Q: The target is a TfoX family protein from Pseudomonadota, or possibly one domain of it: MSDFRAFVEELFAGFGPVRLRRMFGVTGLFANDVIFGLIDEDTIYLKADEALKTELVAEGSVAWVYRFAAEPVAIGSYWRLPEAALDDPDAAAAWARKALAVAEAKAAGKKPKPRNPEVARRS

The starting design is an 86-residue minibinder: SEEEGELDPNRPLSKKALNSIKRGFAKHMKEIARDIRRKEKMVEELRARGELKAAKKLAADVEWLKRGMEDVGEDLQEVIDKNSKQ

In silico complex, binder last:
């Protein structure tokens, strides 16, 4: 176990329990069985929609860079936790709550409008 | 910055980078899918033996793993799709 795993668990203790799992060559960051972020090389990235991305960019965030290709590739769905939050658990918790809300909204609402009235018949 | 924004996810990828991402993504998806399938078989085995608490716990872990795979996988697939068209 890396010291960074323990740091992450402590940083988000006020937010709530978090779970870490290796996937896609990085560590997935979960709350309530929902992935709300990633950890790659001791850097925390949060799941973000357009609005949360705008807030994170204003705080100096950058997109997660997928390292498992012939050249680095920026992935616009995950943005770095602001550095100021790394020693401010209340700020980290606030960011985490926003990221979790983004992740939960994506899981629940697949389409903005119901194009599947037939899905409602029995399933 | 604008240059780092140009390295942002909206920049087109070279064909070499795109093919490399496709291979890496397919490998990771296959590994996770294999782990899920193994655990699903274990759930059925536990149920068949009457180990219902253990089966329920493992089934929840499987759903947890499926969730993460779908969310991150969709995000990576969007990069592939965006760059495969033009």

Where do they meet?

A: The binder lays helices 2 and 3 across the target's strands and loops. The site includes a hydrophobic patch around target Met23 and Phe24, a long loop carrying Tyr66 and Ile75, and the basic residues Arg21, Lys47, Lys106 and Lys110. All structures and binding outcomes here are computed, not measured.

Q: Binder Ser14, in a loop, grazes target Glu71, and Leu65 in helix 3 rests against target Arg21. What do Ser14His and Leu65Glu do together?

A: The mutant ranks lower than the start and has no reliably predicted binding position. Glutamate might pair with arginine, but losing leucine's nonpolar surface could cost more. Either mutation may be responsible.

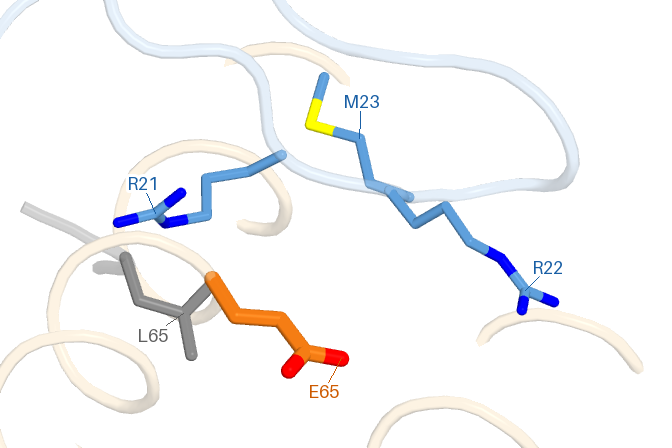
Leu65Glu is shown beside target Arg21, Arg22 and Met23, with the old side chain gray, the new one orange and target residues blue. Each close-up shows one of several predicted models, with close polar atoms joined by dashes; the description keeps to bonds found in a majority of the models.

Q: Asp75 in binder helix 3 forms salt bridges with target Lys47 and Lys106, touches target Ser77 and Tyr78, and hydrogen-bonds to that tyrosine. How does Asp75Gln fare?

A: It is predicted to impair binding, and the binder's placement becomes uncertain. A neutral amide can hydrogen-bond but cannot form salt bridges, which probably matters between these lysines.

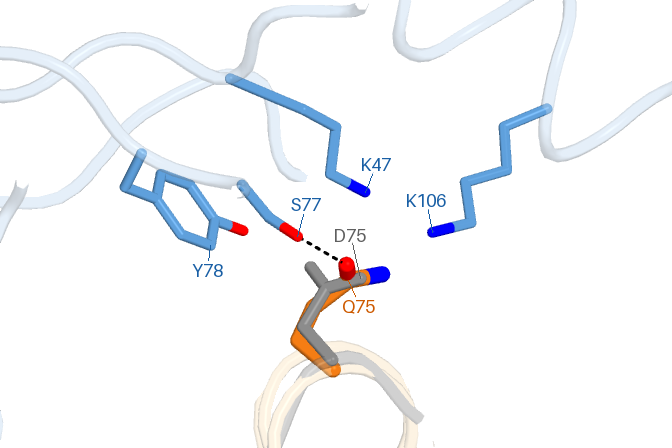
Asp75Gln is shown with target Lys47, Ser77, Tyr78 and Lys106.

Q: The binder's loop residue Leu13 touches target Val73, while His28 in helix 2 lies against target Phe24 and Phe68. What about Leu13Ala with His28Arg?

A: This mutant ranks far lower, with no dependable structure for the complex. Alanine removes hydrophobic surface, and arginine replaces a compact ring among aromatics with a long, charged chain. Both are plausible causes.

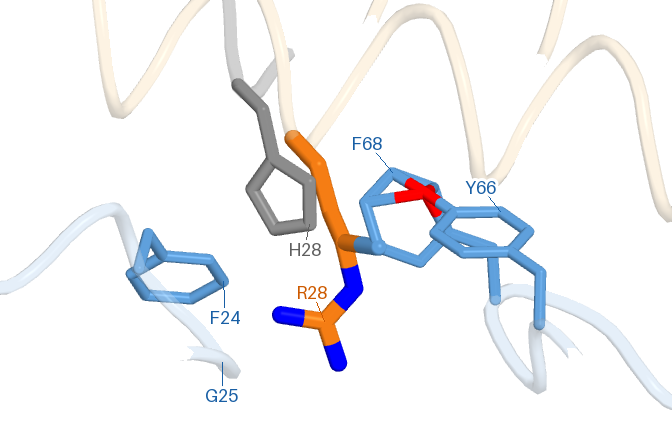
His28Arg is shown with target Phe24, Gly25, Tyr66 and Phe68.

Q: And Asp75Glu, at the binder position facing target Lys47, Lys106 and Tyr78?

A: It ranks lower, and its contacts cannot be trusted. Glutamate keeps the charge but adds a methylene, so the site seems to depend on aspartate's shorter reach too.

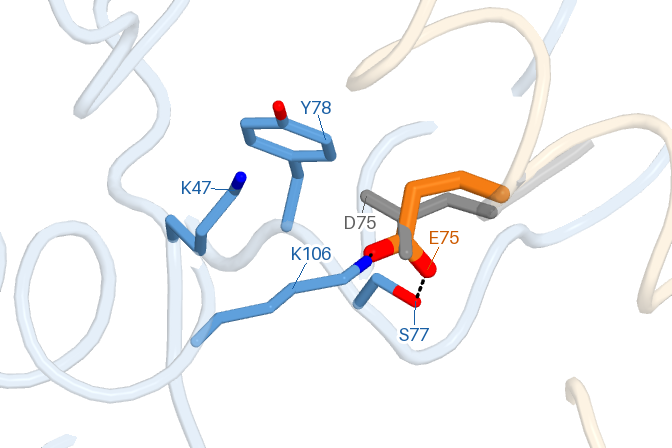
Asp75Glu is shown with target Lys47, Ser77, Tyr78 and Lys106.

Q: In binder helix 3, Gly68 only skims target Met23, Phe24, Phe30 and Ile35, and Glu78 has no lasting contact. What follows from Gly68Ser plus Glu78Phe?

A: The modelled interface deteriorates. Ser68 presses against target Met23 and Phe30, Phe78 finds no steady partner, and binder Leu76 loses target Ile75. A side chain at position 68 may nudge the helix away, though the pair cannot establish that.

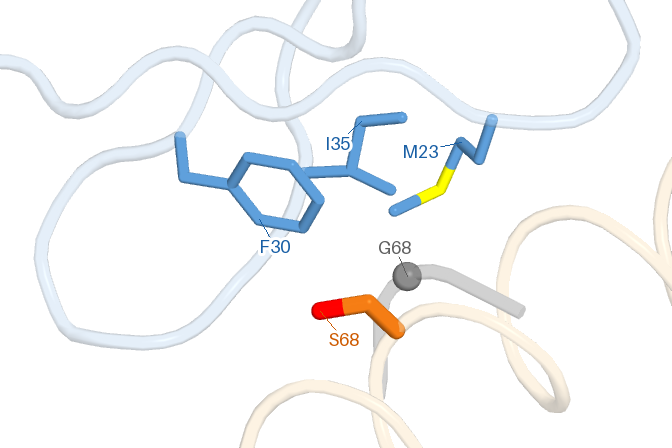
Gly68Ser is shown with target Met23, Phe30 and Ile35.

Q: Phe25 in binder helix 2 leans on target Phe24, and Met69 in helix 3 just brushes target Met23 and Phe24. How do Phe25Ile and Met69Val do?

A: The modelled interface improves, making this the best design so far, and both mutations carry forward. Val69 settles against target Met23 and Phe24. Ile25 touches target Tyr66, which now hydrogen-bonds to the binder backbone at Gly24 and Ile25. The smaller, branched side chains may let the surfaces sit closer, but neither earns the credit alone.

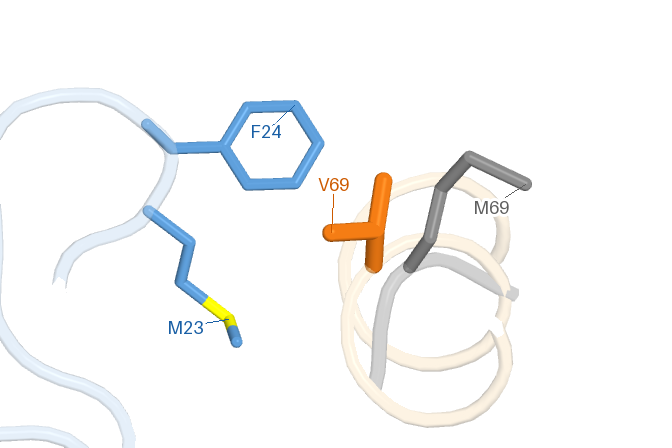
Met69Val is shown with target Met23 and Phe24.

Q: On that design, what if Asp75Tyr replaces the aspartate bridging target Lys47 and Lys106?

A: It is predicted to impair binding severely, and no clear binding arrangement emerges. The bulky, neutral ring gives up the charge pairing and probably crowds the site.

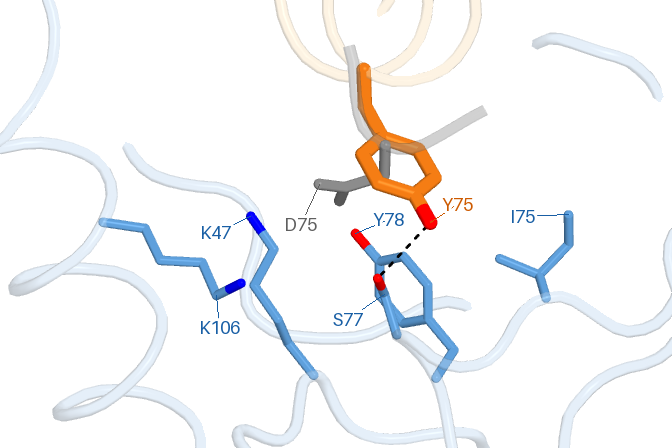
Asp75Tyr is shown with target Lys47, Ile75, Ser77, Tyr78 and Lys106.

Q: How about Asp75Pro, at the same lysine-facing position?

A: It ranks lower than the best design so far. Pro75 touches target Trp64 and Tyr78 but forms no salt bridges. Binder Glu74 picks up target Lys47 and binder Val72 gains target Met23, while the backbone hydrogen bonds to target Tyr66 disappear. Besides removing the charge, proline may distort the helix.

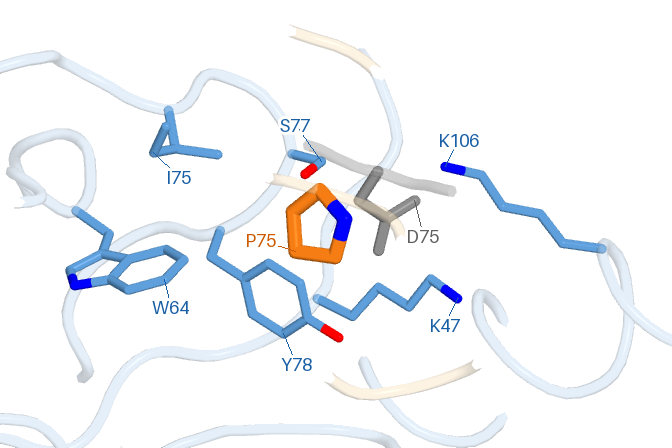
Asp75Pro is shown with target Lys47, Trp64, Tyr78 and Lys106.

Q: Binder Gly68 sits just at the surface of target Met23, Phe30 and Ile35, and Asp75 still holds the target lysines. What do Gly68Ala and Asp75Ser give?

A: A mutant that ranks far lower and cannot be placed reliably. Serine lacks the charge, and alanine may add bulk where there is little room. Their separate shares are unknown.

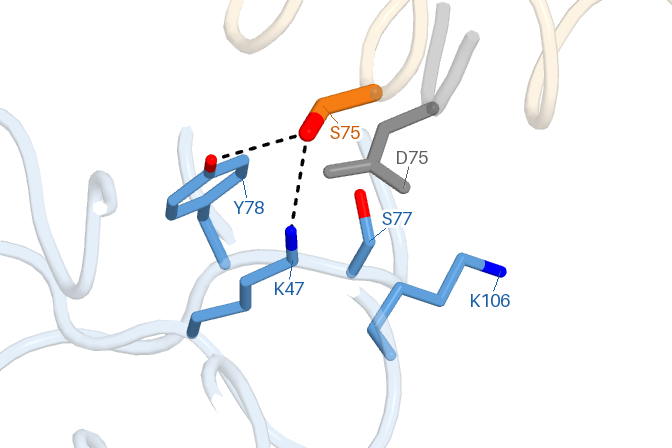
Asp75Ser is shown with target Lys47, Ser77, Tyr78 and Lys106.

Q: Leu7 in binder helix 1 contacts target Pro72. What does Leu7Gln do?

A: It is predicted to improve binding and joins the best design so far. Gln7 lies against target Val65 instead. Binder His28 gains target Gly25, and binder Leu65 gains target Arg21, although binder Asp61 loses its salt bridge to that arginine. A polar side chain may suit this edge of the interface, but the contacts offer no clear explanation.

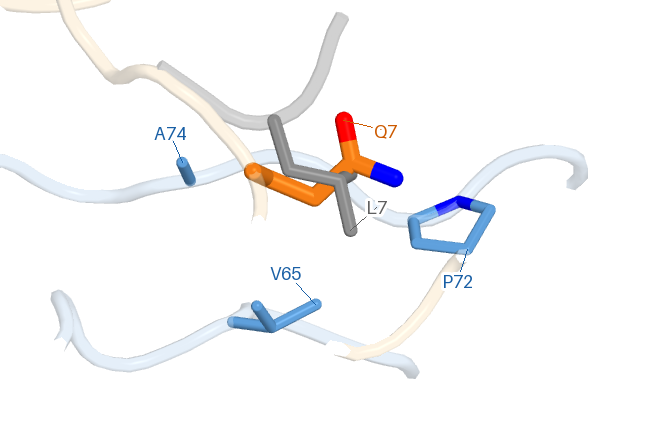
Leu7Gln is shown with target Val65, Pro72 and Ala74.

Q: Val79, late in binder helix 3, sits against target Ile75. What happens with Val79Tyr?

A: The mutant ranks far lower, leaving the binding geometry unresolved. A spot that accommodates valine probably lacks room for a large ring with a polar tip.

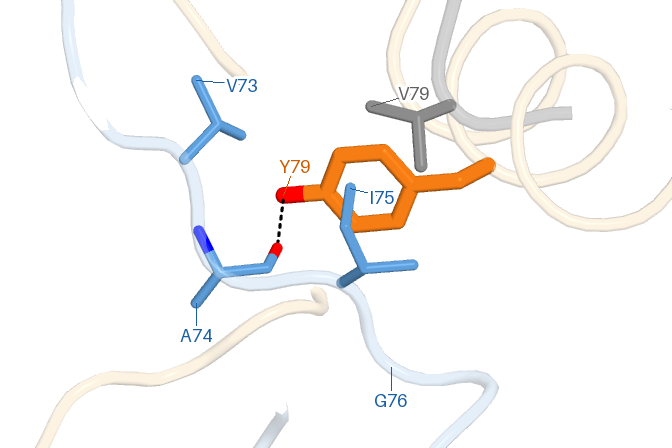
Val79Tyr is shown with target Val73, Ala74, Ile75 and Gly76.

Q: Met29 in binder helix 2 touches target Phe24. And Met29Tyr?

A: The ranking is essentially unchanged, so Met29 stays. Tyr29 touches the same phenylalanine, suggesting that either side chain supplies enough nonpolar surface.

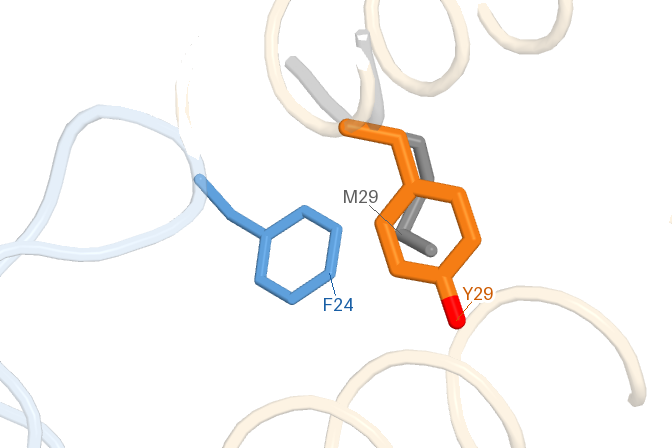
Met29Tyr is shown with target Phe24.

Q: Binder Leu65 lies along target Arg21. How does Leu65Phe compare?

A: It ranks higher and becomes the best design so far. Phe65 keeps target Arg21 and also reaches target Met23, while binder His28 gains target Tyr66. The broad ring likely covers more of the arginine and methionine. A preference for nonpolar surface here would also fit the lower rank of the mutant containing Leu65Glu.

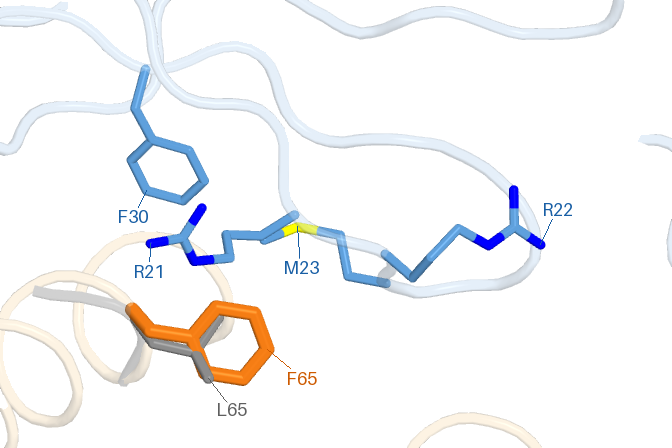
Leu65Phe is shown with target Arg21, Arg22, Met23 and Phe30.

Q: Binder Ile25 hydrogen-bonds through its backbone to target Tyr66. Asp71 in helix 3 touches target Ile35 and forms salt bridges with target Lys47 and Lys106. What about Ile25Trp with Asp71Glu?

A: The modelled interface deteriorates sharply. Trp25 meets target Phe24, binder Met29 loses that contact, and the backbone bonds to target Tyr66 vanish. Glu71 keeps target Ile35 and Lys47 but trades Lys106 for Lys110. The large indole may displace helix 2, though this pair alone cannot assign the cause.

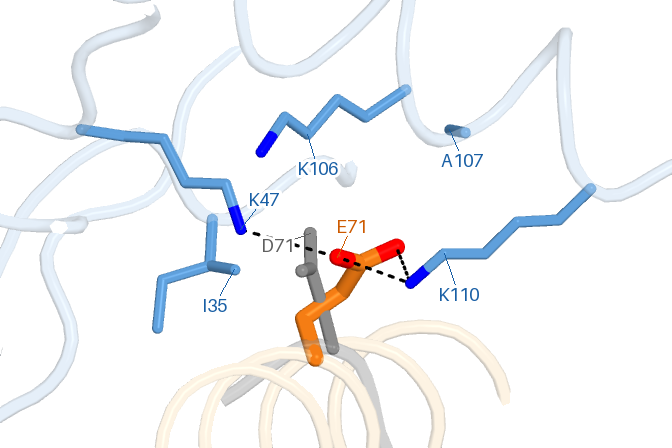
Asp71Glu is shown with target Ile35, Lys47, Lys106 and Lys110.

Q: Val72 in binder helix 3 nestles among target Met23, Phe24 and Ile35. What is the effect of Val72Phe?

A: It is predicted to impair binding. Phe72 keeps those neighbors and adds target Leu38, Trp64 and Tyr78, but binder His28 loses target Gly25 and Tyr66, and binder Val69 loses target Met23. The ring may act as a wedge, gaining contacts locally while loosening the fit elsewhere.

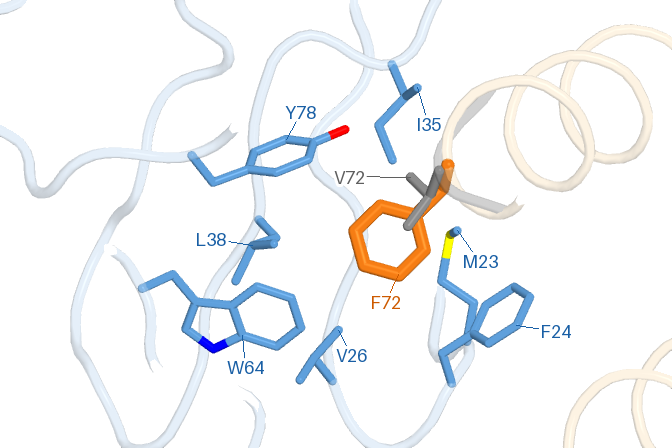
Val72Phe is shown with target Met23, Phe24, Ile35, Leu38, Trp64 and Tyr78.

Q: What does Ile25Trp do alone, where the binder backbone bonds to target Tyr66?

A: It ranks lower. Trp25 again meets target Phe24, and binder positions 24, 25 and 28 lose contacts with target Tyr66. New contacts near the binder's N-terminus, such as Glu6 with target Pro72, evidently do not compensate. The starting Phe25 also faced target Phe24 without those backbone bonds, so an aromatic here may obstruct them.

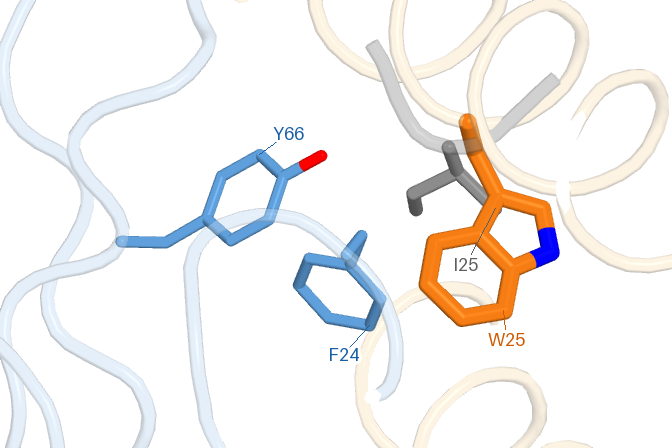
Ile25Trp is shown with target Phe24 and Tyr66.

Q: Glu6 in binder helix 1 has no stable target partner, while Asp71 pairs with target Lys47 and Lys106. What about Glu6Lys with Asp71Glu?

A: The mutant ranks about level, and neither mutation is kept. Lys6 remains unpartnered. Glu71 still touches target Ile35 but pairs with target Lys110 instead, and binder Val72 loses target Ile35. Having several lysines within reach may make the longer acid tolerable here, although Ile25Trp fares worse with it than without.

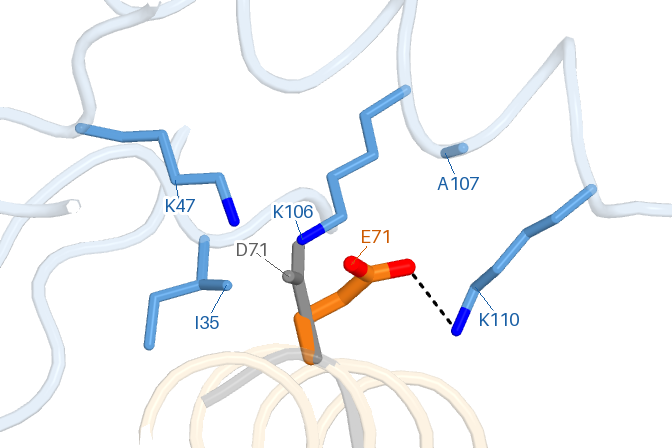
Asp71Glu is shown with target Ile35, Lys47, Lys106 and Lys110.

Q: Which design is best overall?

A: The one carrying Leu7Gln, Phe25Ile, Leu65Phe and Met69Val. It ranks far higher than the start, and its interface is predicted with confidence.

Its sequence is: SEEEGEQDPNRPLSKKALNSIKRGIAKHMKEIARDIRRKEKMVEELRARGELKAAKKLAADVEWFKRGVEDVGEDLQEVIDKNSKQ

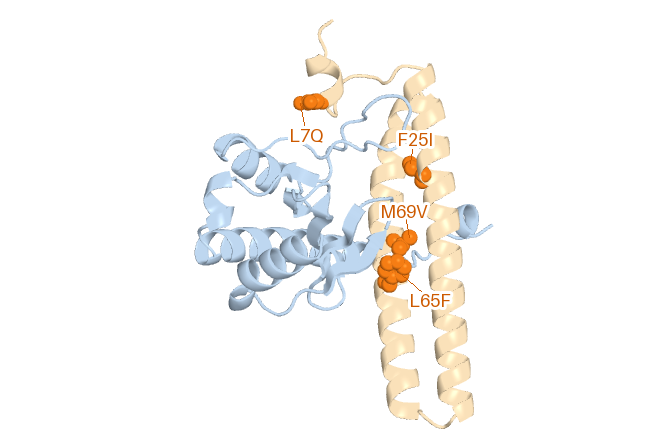
The whole final complex is shown with the target pale blue, the binder pale orange and side chains that differ from the start as orange spheres.

Q: So what does this target want from a binder?

A: The predictions favor aspartate at binder position 75, facing target Lys47, Lys106 and Tyr78. Every mutant that replaces it ranks lower, even with glutamate. Binder Asp71 and Glu74 extend this acidic face, and position 71 appears more forgiving about length.

Around target Met23 and Phe24, they favor compact hydrophobic residues at binder positions 69 and 72, with His28, Met29 and Ile32 alongside and tyrosine tolerated at 29. Ile25 goes with backbone hydrogen bonds to target Tyr66, though its predicted gain comes only as a pair with Val69. Elsewhere on the binder, they prefer phenylalanine at 65 against target Arg21 and Met23, glutamine at 7, and a small valine at 79 against target Ile75.

They argue against large aromatics at binder positions 25, 72 and 79. Paired mutations also suggest, less firmly, leaving Leu13, His28 and Gly68 alone. Added bulk is favored only where it leaves the surrounding contacts intact.